# Designing a minibinder for a gamma carbonic anhydrase family protein

The target is a bacterial protein of the gamma carbonic anhydrase family. The site spans short strands and neighboring loops, where hydrophobic side chains and exposed backbone lie among several arginines and a glutamate.

Target sequence: MPSPRPGGDHPTRLTIAPDAFVAPGAVIVGEVSIGAASTVWYGSVLRGDIEPVRIGSRSNVQDLCVIHVDEGYPAVIGDRVTIGHRAVVHGAVLEDDCLIGMGAVVLSGATVRRGAVVAAGAVVREGFEVPSGTVCAGVPGRIIGEVDEATARRVAEGVERYVRYGRLYREGRLGGGPYGGA

Starting binder, a helical design of 73 residues: SDPDRELVEAVVEDLLAEGAPVDVEAVRELSDSEVAVLARIMRANPDFASAQADAFSELGPEEREAVRRSLRR

Structure prediction before any mutation:
């Protein structure tokens, strides 16, 4: 449980796997857990202040994302989840192997089931369920079809690519090293 | 409501002008809590409409058409 506090910064309760990558400049506040080989990229903000933010293994939170919570609605991200650049996940459940497209917004109480894809720019309404293996798109999001084999393979390859990028950035072999200037 | 809804509606008009797939009537039916969260995101990101439209343009032609069909209900 996060402790109560007066105004100002909230205490941070971080559980970050040793082989995870958290880019310099990411902001992480409150109760946040990040599993093995997961990556959090530049400019992202994770706030587990009212409820926790839990991120499984081999998941990637790309540049400039916001993961926040709502009372009664922790943010729970599973394994091998891709959260594309500039996405917002707000008190939602993202099951294993799903993909949140760049710029998408997933609102409180929504559930994105295993292997589903939220298309770039989509807004998933509060409480909405994106069924396993389906594609949700538009503003507000609606189910437009099923994830085909080629797409599922591309999602899986992307997951592996980000795991690899995380290692290379930690080792200073891309992007000028994980601590340059920070 | 009111200032938050006005902002959300203004940004939705910008999304439409940029060709993004928006169901305007469905957006008007969003709850006060959804509107509050969206308005907060939009205030923090003045380029929200163009960023979302850019994200939509990255879909293939068949996916874009499927989205447009689903919104004509």
């Amino acid at each position: 449980m996060p402790s109560p506090r007066p105004g100002g910064d909230h205490p941070t309760r971080l559980t970050i796997a040793p082989d995870a990558f958290v880019a310099p400049g990411a902001v992480i506040v409150g109760e946040v857990s990040i599993g093995a080989a997961s990556t959090v990229w530049y400019g992202s903000v994770l706030r587990g202040d009212i409820e926790p933010v839990r991120i499984g293994s081999r998941s990637n939170v790309q540049d400039l994302c916001v993961i926040h919570v709502d009372e009664g609605y922790p943010a729970v991200i599973g394994d091998r989840v891709t959260i594309g650049h500039r996405a917002v996940v707000h008190g939602a459940v993202l099951e294993d192997d799903c993909l949140i497209g760049m710029g998408a917004v997933v609102l409180s109480g929504a559930t994105v089931r295993r292997g589903a894809v939220v298309a770039a720019g989509a807004v998933v309404r509060e409480g909405f369920e994106v069924p396993s293996g389906t594609v949700c798109a538009g503003v507000p999001g609606r189910i437009i079809g099923e994830v085909d084999e080629a797409t599922a393979r591309r999602v899986a390859e992307g997951v592996e690519r980000y795991v690899r990028y995380g290692r290379l950035y930690r080792e200073g072999r891309l992007g000028g090293g994980p601590y340059g200037g920070a | 409501s009111d200032p938050d809804r006005e902002l959300v509606e203004a940004v939705v008009e910008d999304l439409l002008a940029e060709g993004a797939p928006v169901d305007v009537e469905a957006v008007r039916e969003l709850s006060d809590s959804e509107v509050a969260v969206l308005a907060r995101i939009m205030r923090a990101n003045p380029d929200f409409a163009s960023a979302q439209a850019d994200a939509f343009s990255e879909l293939g032609p068949e996916e874009r058409e499927a989205v447009r069909r689903s919104l004509r209900r």

At the start, the binder's helix 3 lies across target Val88, His90, Val105 and Leu107 and meets the charged pair Arg125 and Glu126. Helix 4 covers target Met102 and Ala120, helix 5 rests against target Ala137, Arg142 and Ile144, and the loop after helix 1 makes backbone hydrogen bonds with target Val139.

All structures and outcomes here are a model's predictions, unverified by experiment. Each trial applies one or more swaps to the best binder so far, called the current lead.

## Trial 1

Problem: What follows from Arg73Gln, at the binder's C-terminus?

Solution: The modelled interface is essentially unchanged, and the starting design remains the current lead. Arginine and glutamine both merely graze target Arg142, so removing the positive charge probably relieves little repulsion.

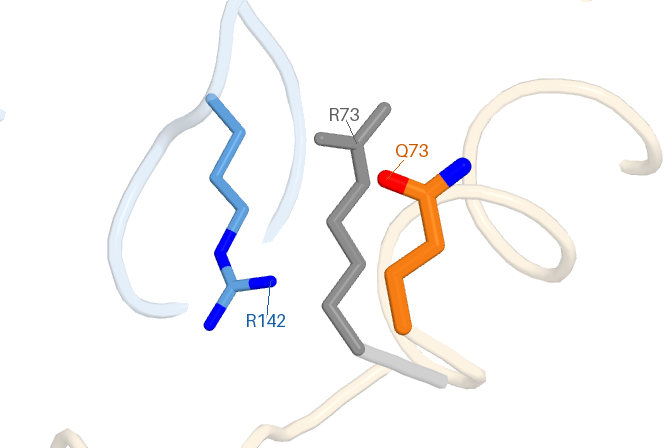
Arg73Gln beside target Arg142, with the old side chain in gray, the new one in orange and the target's residues in blue. Here and below, any dashes link polar atoms that lie close in one sampled model; a bond that most other predictions lack is treated as absent in the text.

## Trial 2

Problem: Ala55Gln puts a longer, polar side chain in helix 4. How does the design respond?

Solution: Predicted binding stays about level, and the swap is not kept. Glutamine rests on target Met102 and Ala120 just as alanine does. Binder Ser31 gains a hydrogen bond to target Glu126, without evident benefit.

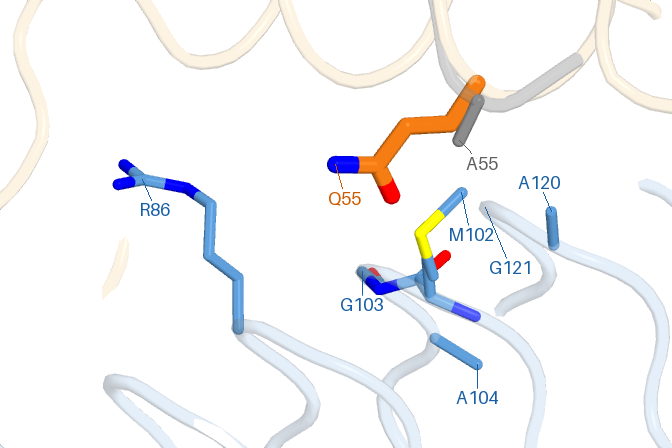
Ala55Gln among target Arg86, Met102, Gly103, Ala120 and Gly121.

## Trial 3

Problem: What happens when Glu34Val, Leu38Val and Ile41Leu in helix 3 join Ser70Asn in helix 5?

Solution: The modelled interface deteriorates sharply, and the set is discarded. In the current lead, Glu34 forms a salt bridge with target Arg125, Leu38 brushes target Val105 and Val123, Ile41 sits on target Val88 and Val105, and Ser70 hydrogen-bonds through its backbone to target Arg142. The variant cannot be placed reliably. Losing the salt bridge is a plausible cause, but no swap is isolated.

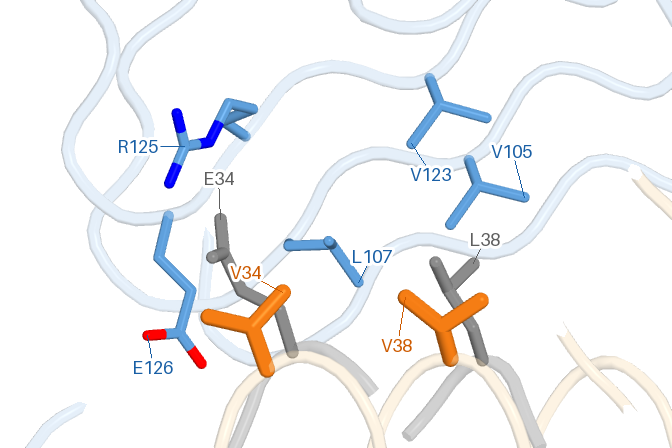
Glu34Val and Leu38Val, overlaid on the earlier design's pose, with target Val105, Leu107, Val123, Arg125 and Glu126.

## Trial 4

Problem: Val67Phe brings an aromatic ring to helix 5. What is the effect?

Solution: The modelled interaction gets stronger, and this variant becomes the current lead. Valine contacts target Ala137 and Ile144, while phenylalanine keeps both and reaches Gly138 and Arg142. The broad ring probably covers this patch more fully. Elsewhere, binder Val27 and Phe56 settle against target Val139, and Phe56 replaces binder Gln52 in packing against target Gly121.

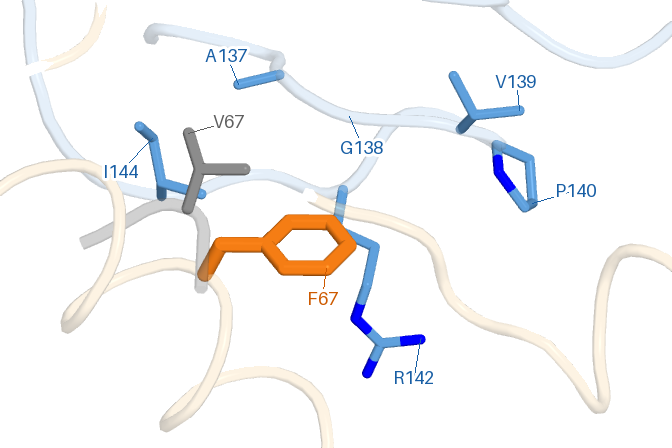
Val67Phe with target Ala137, Gly138, Arg142 and Ile144.

## Trial 5

Problem: What does Ala55Pro do in helix 4?

Solution: It is predicted to impair binding severely, so alanine stays. Proline leaves target Met102 and only skims Ala120. Binder Phe56 loses its hold on target Gly121 and Val139, and binder Ser70 loses a hydrogen bond to target Arg142. Proline lacks the backbone NH that a helix uses for hydrogen bonding, so distortion could explain these wider losses.

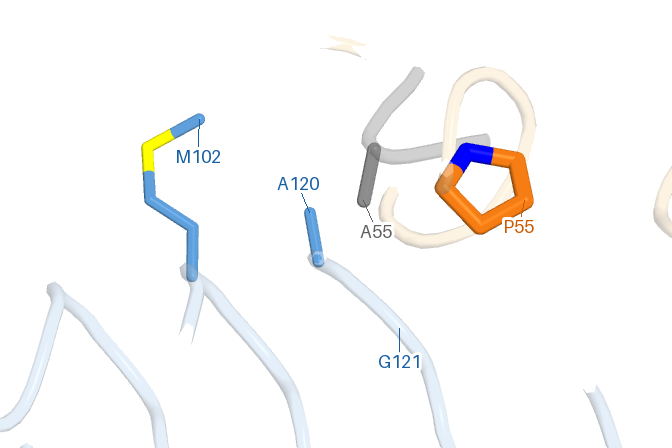
Ala55Pro near target Met102, Ala120 and Gly121.

## Trial 6

Problem: Leu38Phe enlarges a hydrophobic side chain in helix 3. How does it fare?

Solution: The swap is computed to be strongly unfavorable and is dropped. Both side chains lie against target Val123, so the contacts do not explain the result. The rigid ring may fit poorly in a space that accommodates leucine.

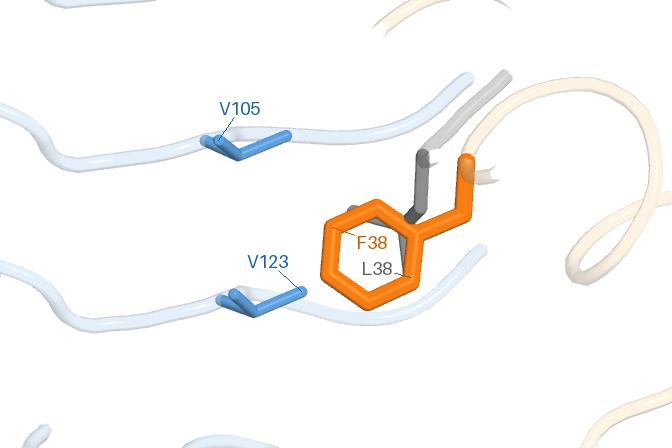
Leu38Phe beside target Val105 and Val123.

## Trial 7

Problem: What comes of Val22Ala, in the loop after helix 1?

Solution: The modelled interaction gets weaker, and valine is retained. Either residue makes only glancing contact with target Val139, but binder Ser70 loses a hydrogen bond to target Arg142. The effect may be indirect, with valine supporting the binder's own shape.

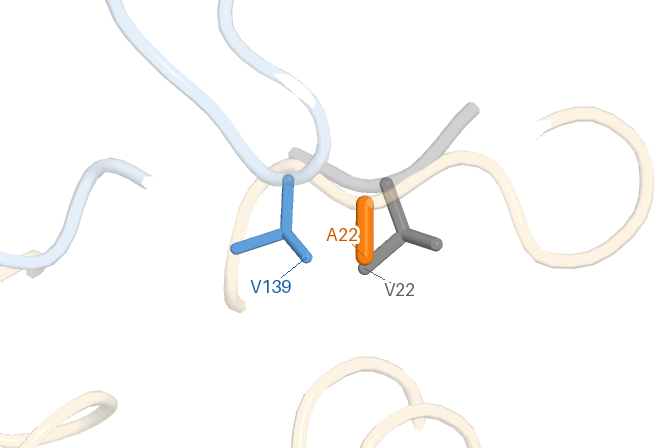
Val22Ala next to target Val139.

## Trial 8

Problem: Ser70Arg adds length and positive charge in helix 5. What is the result?

Solution: The modelled interface deteriorates, and the current lead stands. Serine nestles against target Arg142, hydrogen-bonding through both backbone and side chain. Arginine instead bonds to the backbone of target Ile143 and leans on Ile144. Binder Phe67 loses contact with that same isoleucine, and binder Leu38 with target Val123. The new contacts apparently fail to repay those lost.

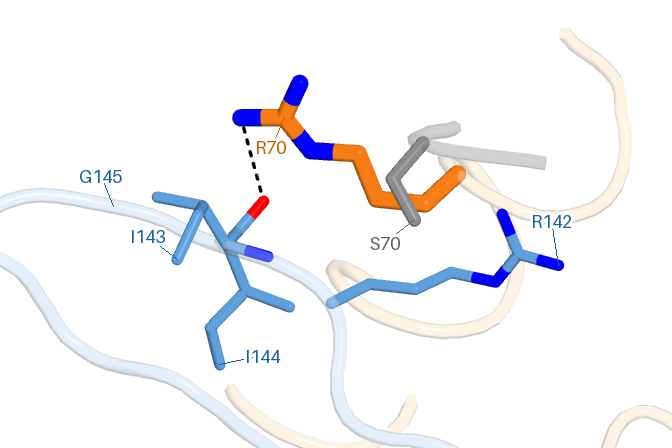
Ser70Arg with target Arg142, Ile143, Ile144 and Gly145.

## Trial 9

Problem: Ala26Gly removes a methyl group from helix 2. What follows?

Solution: The swap is predicted to improve binding and joins Phe67 in the current lead. Alanine rests on target Pro140, which glycine hardly reaches. However, binder Asp23 now packs against target Arg142, and the backbone of binder Glu29 hydrogen-bonds to target Arg125. Less bulk or more backbone freedom may let these neighbors settle closer.

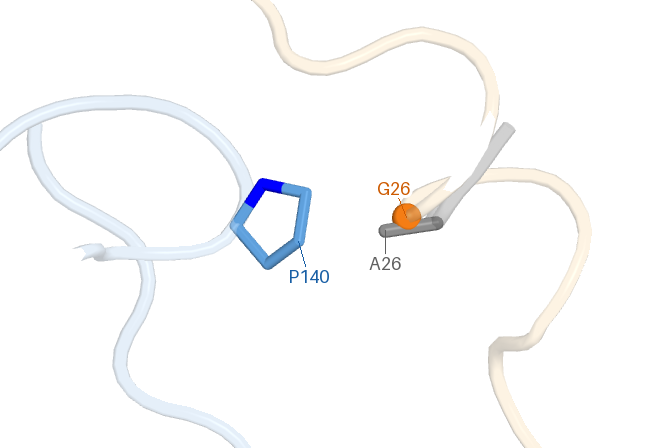
Ala26Gly beside target Pro140.

## Trial 10

Problem: How do Val27His in helix 2, Gln52Arg and Glu58Gln in helix 4, and Glu63Asp in helix 5 act together?

Solution: The modelled interaction gets much weaker, and none is kept. Beforehand, binder Val27 contacts target Val139, Gln52 bonds to the backbones of target Gly103 and Gly121, Glu58 lies on target Met102 and Ala120, and Glu63 meets target Ile144. The variant has no dependable binding arrangement. Arginine might crowd the glycines, or histidine might suit a nonpolar partner poorly, but these possibilities cannot be separated.

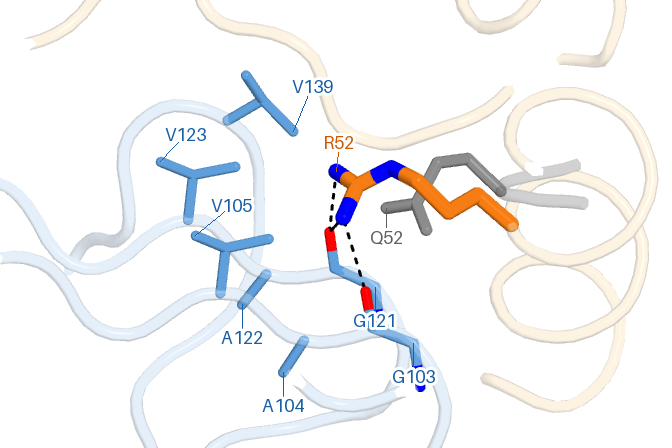
Gln52Arg among target Gly103, Val105, Gly121, Val123 and Val139.

## Trial 11

Problem: What do Ser33Ala and Val37Ile in helix 3 produce alongside Ala55Tyr in helix 4 and Phe67Leu in helix 5?

Solution: The combination is computed to be highly unfavorable and is set aside. It removes the hydroxyl that bonds to target Glu126, enlarges the residues facing target His90 and Leu107 and target Met102 and Ala120, and gives up the ring gained in trial 4. Any of these could contribute, and the binder's placement is too uncertain to reveal new contacts.

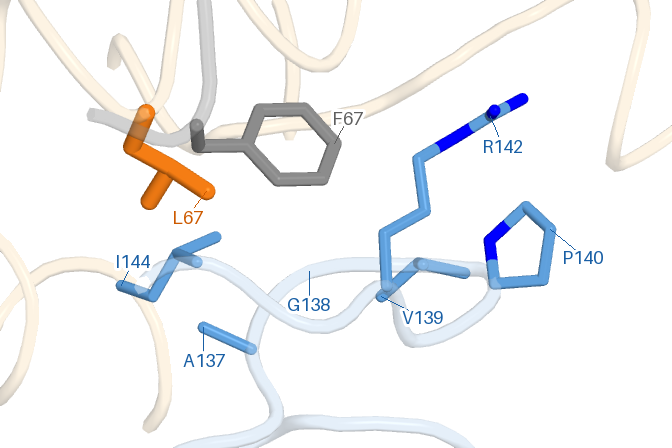
Phe67Leu with target Ala137, Gly138, Arg142 and Ile144.

## Trial 12

Problem: Glu34Arg reverses a charge in helix 3. Which way does the design move?

Solution: The modelled interface deteriorates greatly, so glutamate stays. Glutamate lies against target Leu107, Arg125 and Glu126, forms a salt bridge with Arg125 and hydrogen-bonds to the backbone of Glu126. Arginine could in principle complement the negative charge of Glu126, yet the model finds no convincing fit. The pairing with target Arg125 seems to matter more.

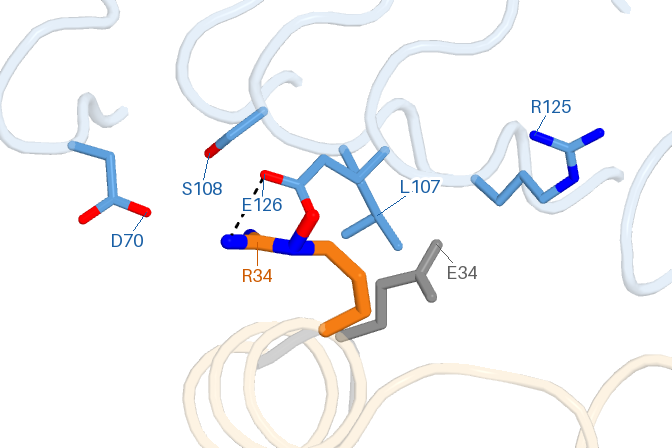
Glu34Arg near target Leu107, Arg125 and Glu126.

## Trial 13

Problem: What if Leu30Glu, in the loop before helix 3, accompanies Glu34Arg, Ala51Tyr and Ala66Phe, in helices 3, 4 and 5?

Solution: Together they are predicted to impair binding heavily, and the current lead is unchanged. Binder Leu30 and Glu34 normally both meet target Arg125, while the backbone of Ala51 bonds to target Arg86 and Ala66 touches target Ile144. No trustworthy placement emerges for the variant. Glu34Arg alone is enough for a large loss, so little can be learned about its companions.

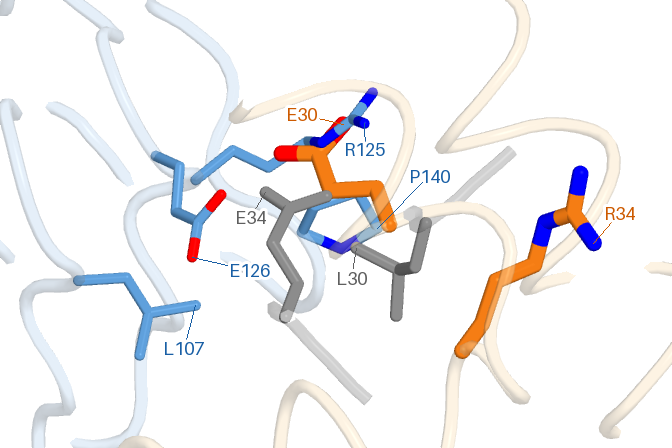
Glu34Arg and Leu30Glu, overlaid on the earlier design's pose, with target Leu107, Arg125, Glu126 and Pro140.

## Trial 14

Problem: What results from Leu15Met in helix 1, Asn45Tyr in the loop after helix 3, Ala49Leu in helix 4 and Glu65Ala in helix 5?

Solution: The modelled interface improves, and all four swaps enter the current lead. None of the replaced residues holds a steady target contact by this stage. Met15 now grazes target Val139 and Tyr45 grazes target Val66, while Leu49 and Ala65 make no lasting contact. Binder Gln52 even loses its bond to the backbone of target Gly121. The contacts leave the gain unexplained, and no single swap can take credit.

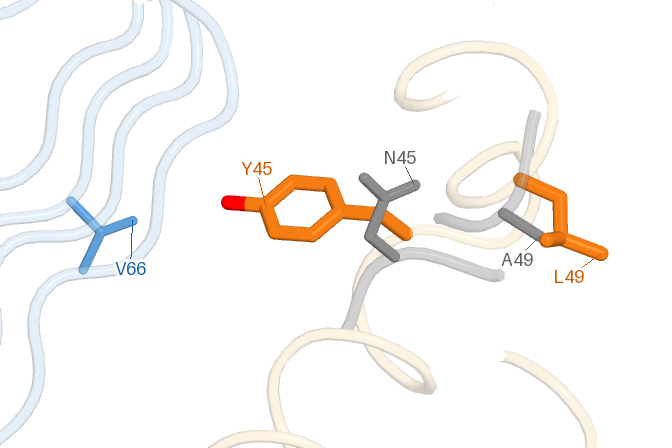
Asn45Tyr and Ala49Leu with target Val66.

## Trial 15

Problem: How does the design take Val8Phe and Glu13Arg in helix 1, the loop reversion Tyr45Asn, and Ala55Tyr in helix 4?

Solution: The modelled interaction gets far weaker, and the set is rejected. Binder positions 8 and 13 remain without steady target contact. Asn45 hydrogen-bonds to target Arg86, and Tyr55 spreads beyond target Met102 and Ala120 to Arg86 and Gly103. Meanwhile, binder Ala51 loses its packing against target Arg86, and binder Gln52 its bond to the backbone of target Gly103. Tyr55 may displace its neighbors, though the other swaps could also contribute.

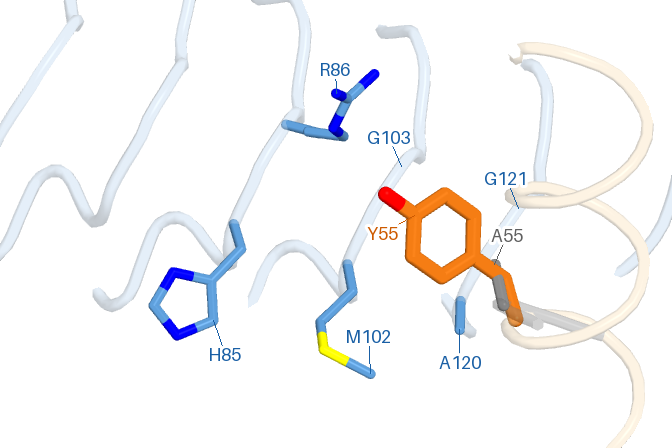
Ala55Tyr among target Arg86, Met102, Gly103 and Ala120.

## Trial 16

Problem: Ala55Gly takes a methyl group from helix 4. What is the consequence?

Solution: It is computed to be very unfavorable, and alanine remains. Snug contact with target Met102 and Ala120 fades to a light touch, and binder Gln52 shifts its hydrogen bond from the backbone of target Gly103 to that of Gly121. Since glutamine is tolerated and proline is not, this position probably needs a helix-friendly residue that reaches the surface without crowding it.

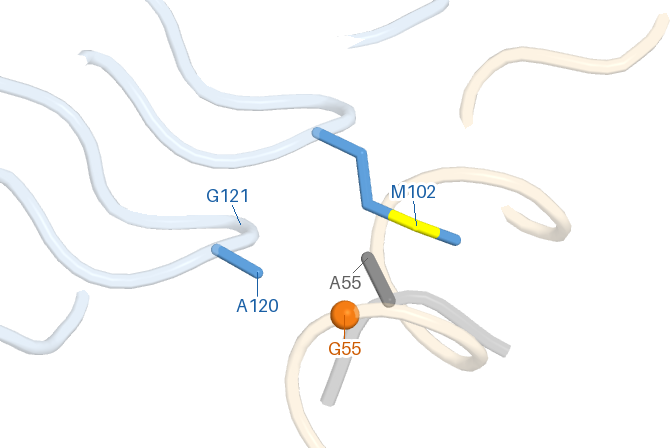
Ala55Gly near target Met102, Ala120 and Gly121.

## Trial 17

Problem: Glu34Gln replaces an acid in helix 3 with an amide of similar size. What does that change?

Solution: The swap is predicted to impair binding greatly and is not adopted. Glutamine still rests on target Glu126 but loses the bond to its backbone, the salt bridge with target Arg125 and the contact with target Leu107. Binder Glu29 also releases target Arg125, and binder Ile41 leaves target Val105. With shape nearly conserved, the carboxylate itself appears to be what matters.

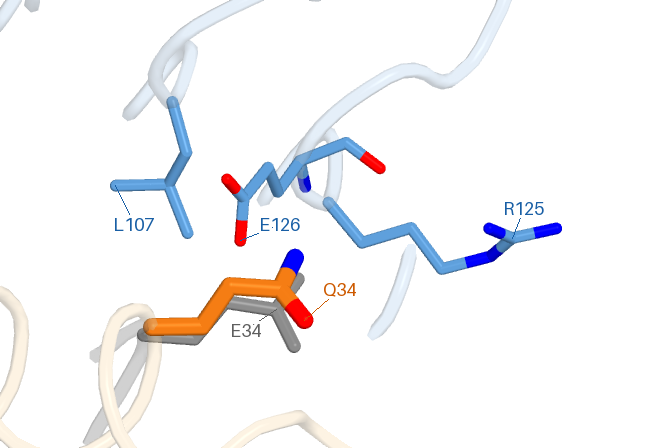
Glu34Gln beside target Leu107, Arg125 and Glu126.

## What this target wants from a binder

The best design comes from trial 14 and carries Leu15Met, Ala26Gly, Asn45Tyr, Ala49Leu, Glu65Ala and Val67Phe. Its interface is confidently modelled, and its predicted binding is far better than that of the starting design.

Final sequence: SDPDRELVEAVVEDMLAEGAPVDVEGVRELSDSEVAVLARIMRAYPDFLSAQADAFSELGPEERAAFRRSLRR

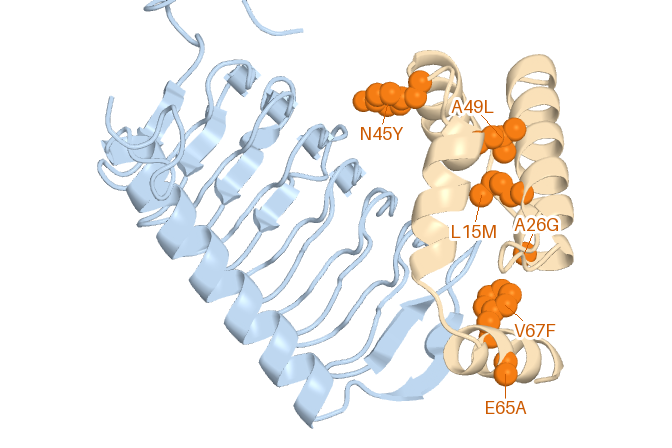
The whole final complex, with the target in pale blue, the binder in pale orange and the side chains that differ from the start as orange spheres.

The predictions favor glutamate at binder position 34, paired with target Arg125, and phenylalanine at 67, covering the patch around target Ala137 and Ile144. They also favor serine at 70 for hydrogen bonding to target Arg142, leucine at 38 against target Val123, and alanine at 55 against target Met102 and Ala120, where glutamine is tolerated. Glycine at 26 and valine at 22 appear to help indirectly. The backbone bonds from binder Pro21 and Asp23 to target Val139, and the hydrophobic contacts of binder Val37 and Ile41, are present at start and finish, though never tested alone.

On the binder, the predictions argue against neutralizing or reversing the charge at 34, and against proline or glycine at 55, phenylalanine at 38, arginine at 70 and alanine at 22. Tyrosine at 55 is also suspect, although it appears only alongside other swaps.